Interviewer: The target is a HicA family toxin from a Planctomycetota type II toxin-antitoxin system: MKEQVSFEEVLELFESHGWKLQKIYESYRVFVKQGELPWLIPVHDKKVDAEYVKKFKEFLEDRGEIQGT

The starting antibody Fv, numbered sequentially along each chain, is: VH: EVQLVESGGGLVQPGGSLRLSCAASGFTLRNYIIHWVRQAPGKGLEWVGLIRPRRGLTIYDPKFQDRATISADNSKNTAYLQMNSLRAEDTAVYYCARLNPYDPAYWGQGTLVTVSS VL: DIQMTQSPSSLSASVGDRVTITCRASRDLKNELNWYQQKPGKAPKVLIYYGFVLLEGVPSRFSGSGSGTDYTLTISSLQPEDFATYYCLQNDNYSATFGQGTKVEIK

In silico complex, binder last:
């Protein structure tokens, strides 16, 4: 069973770190930030696979934007 | 200008070791996942392992787990690959690369290691 | 622990031909698959990321498709500069796995 996170939570997470929802492409929400490659986040029934949240948080940790656990 | 430059290749005898450097410029190495990849003459690309320098985390392909060490020195903006117990089949061009599905990919030019007696 | 099977291992084609290269993974990649081009004596060059997103500056004759375990690189009209070896790559925050490569040769 895959753990799910609401898209509203995902949107807030990205926006709080300076990412903007640029467009919707099929099931993907495309998040952009100047100087970065876009993040393509698949959304189904307003839910996101928690693995995408985990990966984005790991990316933020690598950049020093959040503390690791 | 983002650049990765490998160095430290050359001729090594069987049973010896290699220690390769990957000097980064144009970006802060600590903020990116750095991979080591090799390519034997006429063969495909083979992943050796990675380092996440800020976290100090290293991960290796199981075939190299017991004889490879990847490290980084953030003050020199440089990553390293150490491999021991070298054999002829370790002859390859060794690349360091900034590979992450979420970052632009950059590769160094590669450094040749030849293992022969 | 992902196995990647790329096919064909080689092909011969003429300028103008449509070329299709496939990559099959042992598990769902969630579109975390890149396509690379490598010319002799050169480092690999990324063409496509996320299975289908064309990198800026890459000619539009290159395209990627697929999802799950099956991915395809297509060159719609082969050009002289496209003779190279092509690799699929799966990578994430924990590993990277290359396909064995597809050598594209001029007929």

Where do they meet?

Designer: Along a charged target helix bearing Lys55, Glu58, Glu61, Asp62 and Arg63, and a neighbouring hydrophobic patch of Tyr25, Tyr28, Leu37, Trp39 and Leu40. All structures and binding outcomes here are computed predictions, not measurements.

Interviewer: Is the light-chain D28L, E32R, F52I, V53L variant an upgrade or a downgrade?

Designer: A large predicted downgrade, with no reliable pose. E32R replaces the salt-bridge partner of target Lys55 with a like charge, and F52I removes a ring lying against target Tyr25, Tyr28 and Leu40. Either could matter. The starting design remains the template, our best so far.

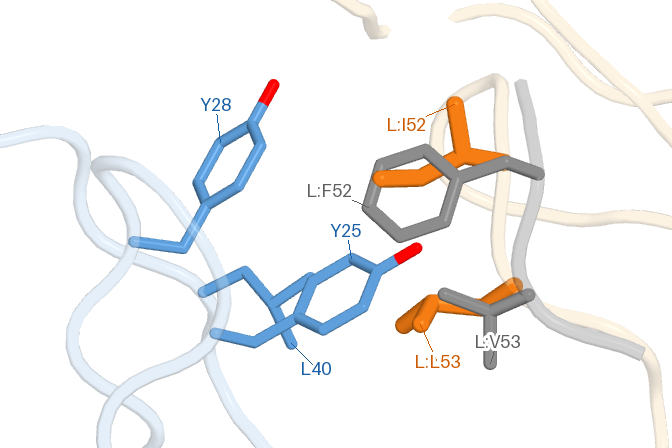
Light-chain F52I and V53L near target Tyr25, Tyr28 and Leu40, with old side chains gray, new ones orange and target residues blue. Each close-up shows one of several predicted models, with close polar atoms joined by dashes; the text follows the consensus of the predictions, so the two can differ.

Interviewer: How do you rate heavy-chain P101Q with light-chain V53I?

Designer: It helps greatly in the prediction and becomes the template. In CDR-L2, Ile53 packs against target Leu40, which the smaller valine only grazed. Gln101, like the proline, hardly reaches target Leu37, while light-chain Asp92 gains a backbone hydrogen bond with target Lys55. Better hydrophobic packing is plausible, but neither substitution is isolated.

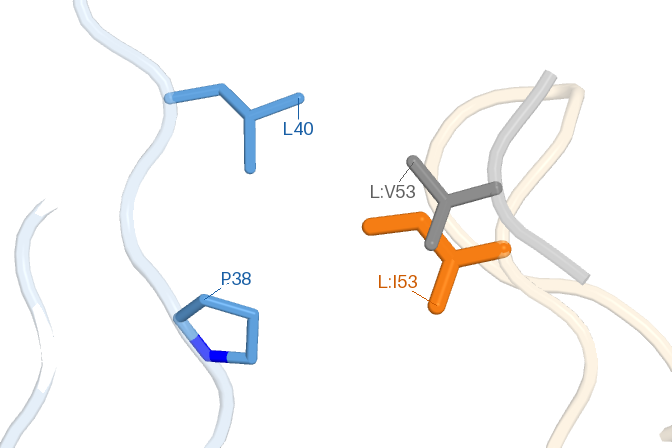
Light-chain V53I beside target Pro38 and Leu40.

Interviewer: Would heavy-chain Y32D and Y102I with light-chain F52L and D92K destabilise the complex?

Designer: Yes, severely, the model suggests, and no pose is convincing. Three rings disappear: Tyr32 from target Arg63, Tyr102 from Trp39 and Phe59, and Phe52 from Tyr25 and Leu40. D92K also puts positive charge near target Lys55.

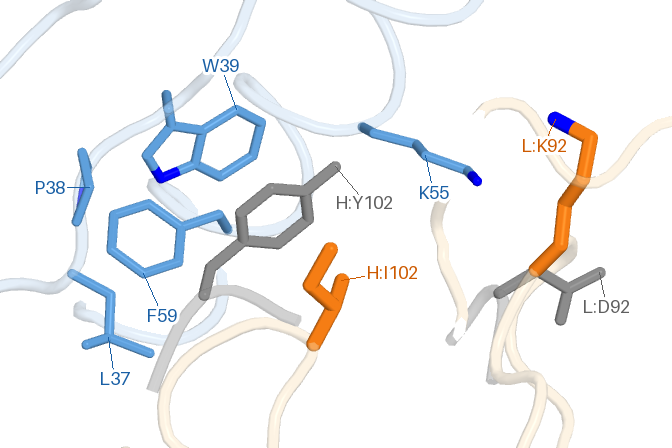
Heavy-chain Y102I and light-chain D92K, overlaid on the template pose near target Trp39, Lys55 and Phe59.

Interviewer: Should I prioritize heavy-chain R52D, R55Y and Y102R with light-chain Y50Q?

Designer: No, predicted binding falls sharply, leaving no trustworthy pose. In the template, CDR-H2 Arg52 pairs with target Glu58 and Asp62, and Arg55 with Glu61. Aspartate at 52 would probably repel those acids, and the tyrosines covering target Trp39 and Leu40 go too.

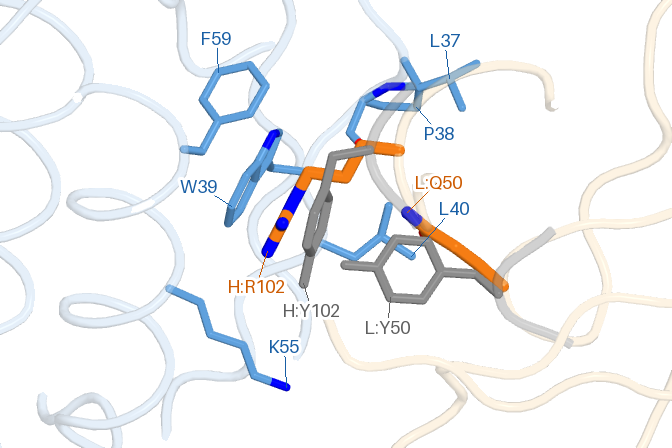
Heavy-chain Y102R and light-chain Y50Q, overlaid on the template pose near target Trp39 and Leu40.

Interviewer: Is binding lower or higher after heavy-chain Y102N with light-chain Y94R?

Designer: Essentially the same in the model, so the template stays. Asn102 loses target Phe59 but still touches Trp39 and hydrogen-bonds to the Pro38 backbone. Arg94 trades packing and a hydrogen bond for salt bridges with target Glu51 and Glu58, though it approaches Lys54. Gains and losses may cancel.

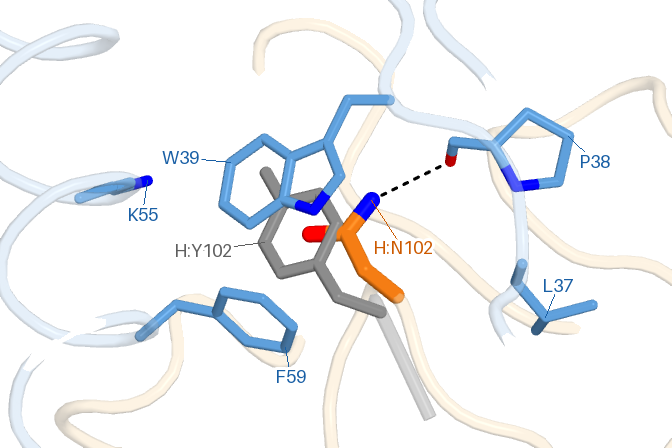
Heavy-chain Y102N near target Pro38, Trp39 and Phe59.

Interviewer: Upgrade or downgrade for heavy-chain N31D with Y32D?

Designer: A steep computed downgrade, without a dependable pose. Both CDR-H1 residues rest against target Arg63, and Asn31 adds a backbone hydrogen bond. Acids might seem to suit arginine, but they sacrifice the ring's packing and may be repelled by neighbouring Asp62.

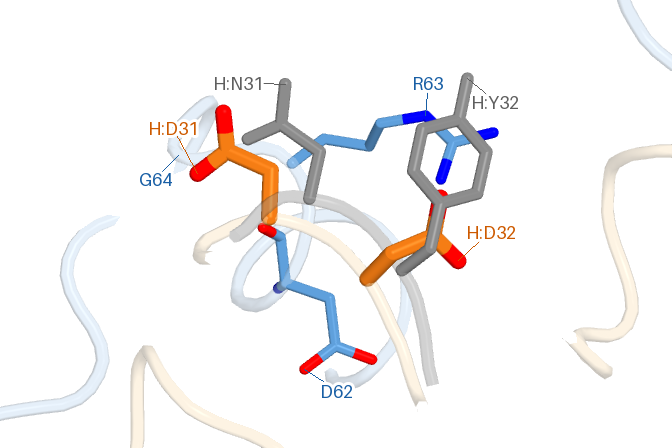
Heavy-chain N31D and Y32D, overlaid on the template pose near target Asp62 and Arg63.

Interviewer: Do heavy-chain L99A, N100D and A105E with light-chain N31H help or hurt?

Designer: They help, by prediction, and this variant becomes the template. Positions 100 and 105 in CDR-H3 previously made no lasting contact. Now both pack against target Leu37, and Asp100 makes a backbone hydrogen bond with Arg63. His31 keeps the hydrogen bond to target Tyr28 and adds packing, while Ala99 makes no steady contact.

Heavy-chain Gln101 now touches target Trp39 and bonds to the Leu37 and Pro38 backbone. Heavy-chain Asp103 loses both its Arg63 salt bridge and an unfavorable approach to Glu36. The whole loop may simply fit better.

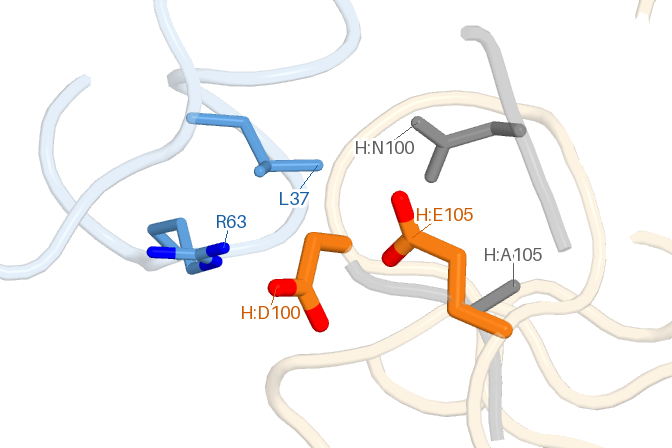
Heavy-chain N100D and A105E near target Leu37 and Arg63, with the old binder overlaid on the new pose.

Interviewer: Do you expect heavy-chain I33W and Y102N with light-chain H31F and L55A to destabilise the complex?

Designer: Yes, it is likely less stable. Trp33 gains a hydrogen bond to target Asp62, but Asn102 loses tyrosine's contacts with Trp39 and Lys55, this time without replacement. Phe31 adds packing on target Leu40 but cannot hydrogen-bond to Tyr28. Heavy-chain Arg52 also loses its bridge to Glu58.

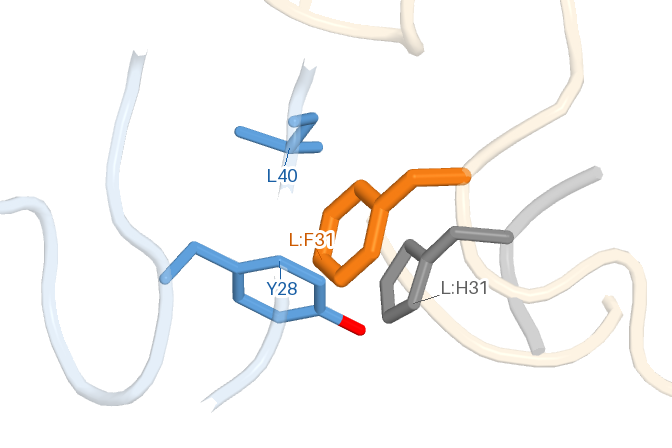
Light-chain H31F beside target Tyr28 and Leu40.

Interviewer: Is heavy-chain R30Y, N31K, R54E, Y102D worth prioritizing?

Designer: No, expected binding drops heavily and the pose is unresolved. Arg54 had bonded to the backbone of target Asp62, and glutamate there would face an acidic stretch. Lys31 would meet like-charged target Arg63, while Asp102 gives up the ring against Trp39.

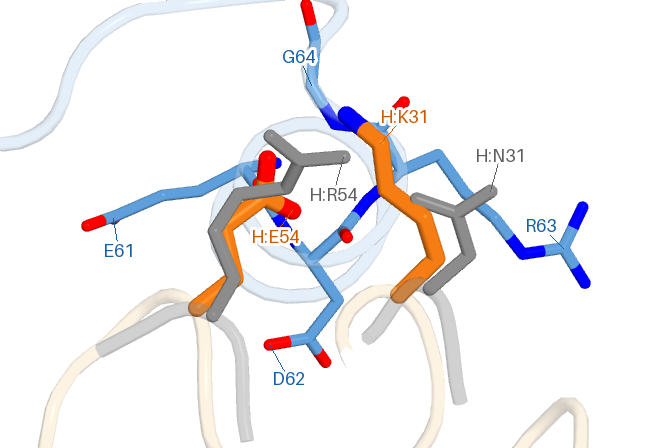
Heavy-chain R54E and N31K, overlaid on the template pose near target Asp62 and Arg63.

Interviewer: Lower or higher with heavy-chain Y102H and light-chain Y50G?

Designer: Lower, as modelled. His102 only brushes target Trp39 and Lys55, and Gly50 has no side chain to cover Leu40. Heavy-chain Gln101 picks up target Phe59, apparently too little to offset the lost packing.

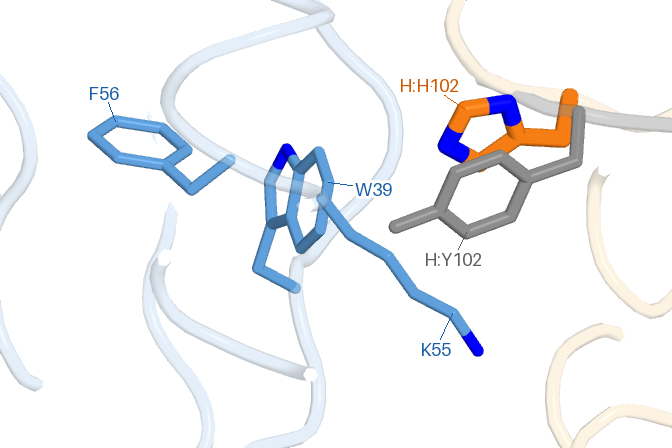
Heavy-chain Y102H near target Trp39, Lys55 and Phe56.

Interviewer: Is heavy-chain R54L, Q101H and Y102D with light-chain Y50D an upgrade?

Designer: It is a major predicted downgrade, with no credible pose. The residues that hydrogen-bond to the target backbone at Asp62, Leu37 and Pro38 are replaced. Aspartates also stand in for the tyrosines against target Trp39 and Leu40, where burying charge is probably costly.

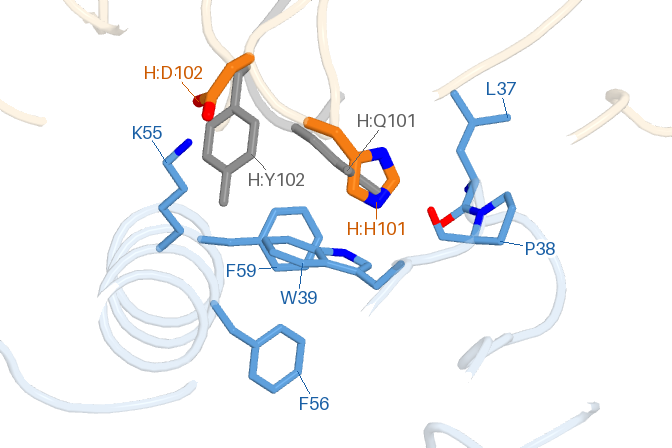
Heavy-chain Q101H and Y102D near target Leu37, Pro38 and Trp39.

Interviewer: How would you rate heavy-chain R30D, D100R and E105R with light-chain Y50R?

Designer: It hurts predicted binding. Arg100 gains a salt bridge with target Glu36 but leaves Leu37 and Arg63, and Arg105 scarcely reaches Leu37. Arg50 still covers target Leu40, and position 30 stays peripheral. Heavy-chain Tyr32 loses Arg63 and Arg52 loses Glu58, so the new bridge seems a poor exchange.

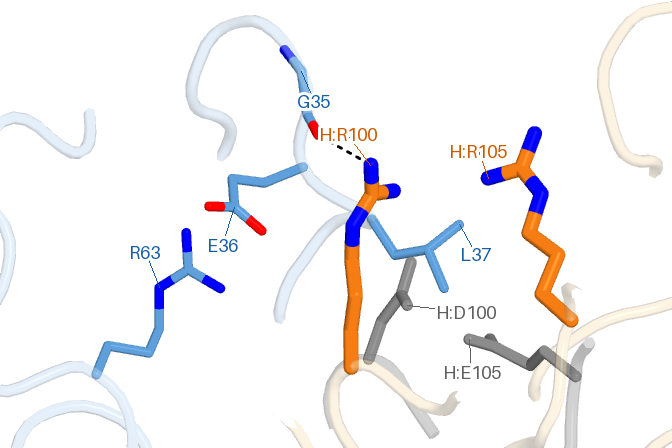
Heavy-chain D100R and E105R near target Glu36, Leu37 and Arg63.

Interviewer: Would heavy-chain I33R and R54P with light-chain H31F and N93Q destabilise the complex?

Designer: Yes, greatly, according to the model. Arg33 bridges to target Glu58 and Asp62, but heavy-chain Arg52 switches its bridge from Glu58 to Glu61, and Arg55 loses its own. Pro54 cannot donate the hydrogen bond to Asp62, and Phe31 again drops the one to Tyr28. Gln93 still touches target Lys55. The added arginine may mostly displace existing partners.

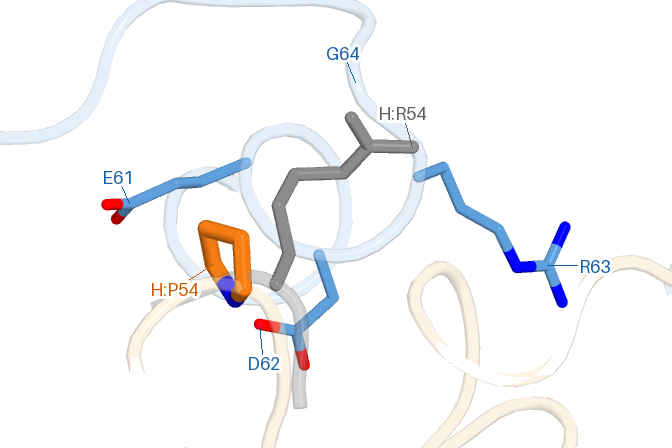
Heavy-chain R54P near target Glu61, Asp62, Arg63 and Gly64.

Interviewer: Should heavy-chain N31W with D100E be a priority?

Designer: No, computed binding falls a long way. Trp31 packs against target Arg63 and Gly64 but loses the backbone hydrogen bond. The longer Glu100 gains a salt bridge with Arg63 while approaching like-charged Glu36. These mixed changes don't fully explain so large a fall.

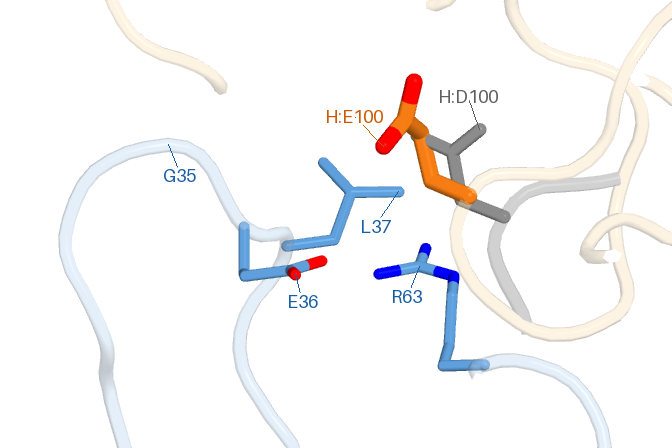
Heavy-chain D100E near target Glu36, Leu37 and Arg63.

Interviewer: Is binding lower or higher after heavy-chain Y102F with light-chain H31L, I53K and N93D?

Designer: Far lower in the prediction, with no settled pose. Lys53 brings charge to target Leu40, and Leu31 cannot hydrogen-bond to Tyr28. Phe102 keeps a ring and Asp93 might suit target Lys55, but their separate effects are unknown.

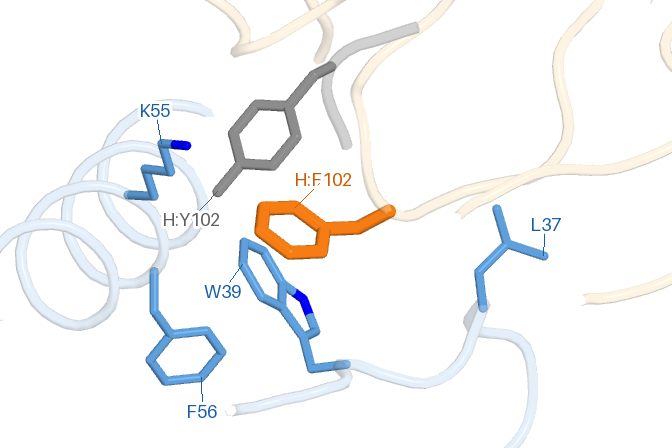
Heavy-chain Y102F, overlaid on the template pose near target Trp39 and Lys55.

Interviewer: Which design is best overall?

Designer: The one carrying heavy-chain L99A, N100D, P101Q and A105E with light-chain N31H and V53I. Its predicted binding is far better than the start's, with moderate confidence in the interface: VH: EVQLVESGGGLVQPGGSLRLSCAASGFTLRNYIIHWVRQAPGKGLEWVGLIRPRRGLTIYDPKFQDRATISADNSKNTAYLQMNSLRAEDTAVYYCARADQYDPEYWGQGTLVTVSS VL: DIQMTQSPSSLSASVGDRVTITCRASRDLKHELNWYQQKPGKAPKVLIYYGFILLEGVPSRFSGSGSGTDYTLTISSLQPEDFATYYCLQNDNYSATFGQGTKVEIK

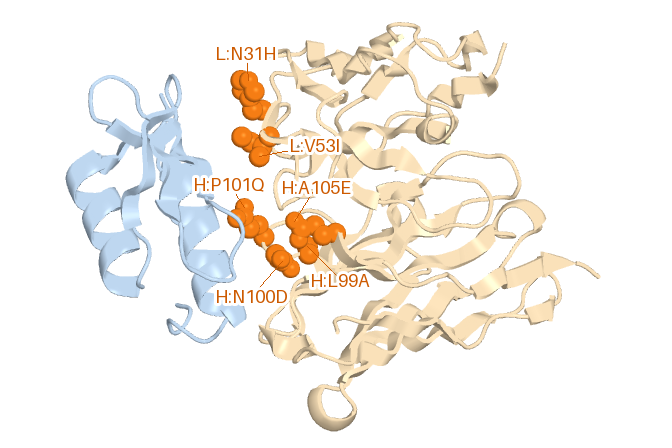
The final complex, with the target pale blue, the binder pale orange and side chains differing from the start as orange spheres.

Interviewer: What does this target want from a binder?

Designer: The predictions favor heavy-chain arginines at 52, 54 and 55 along target Glu58, Glu61 and Asp62, with Asn31 and Tyr32 against Arg63. In CDR-H3, they favor Asp100, Gln101 and Glu105 around the Leu37 loop, and generally tyrosine at 102 against Trp39, although asparagine is tolerated there in one pairing.

On the light chain, they favor bulky, largely hydrophobic Tyr50, Phe52 and Ile53 over target Leu40, His31 for both packing and hydrogen bonding with Tyr28, and acidic Glu32 opposite Lys55.

They disfavor acids in CDR-H2, stripping rings from the hydrophobic patch, and trading established contacts for new salt bridges. Since substitutions always come in groups, each single-position preference remains an inference.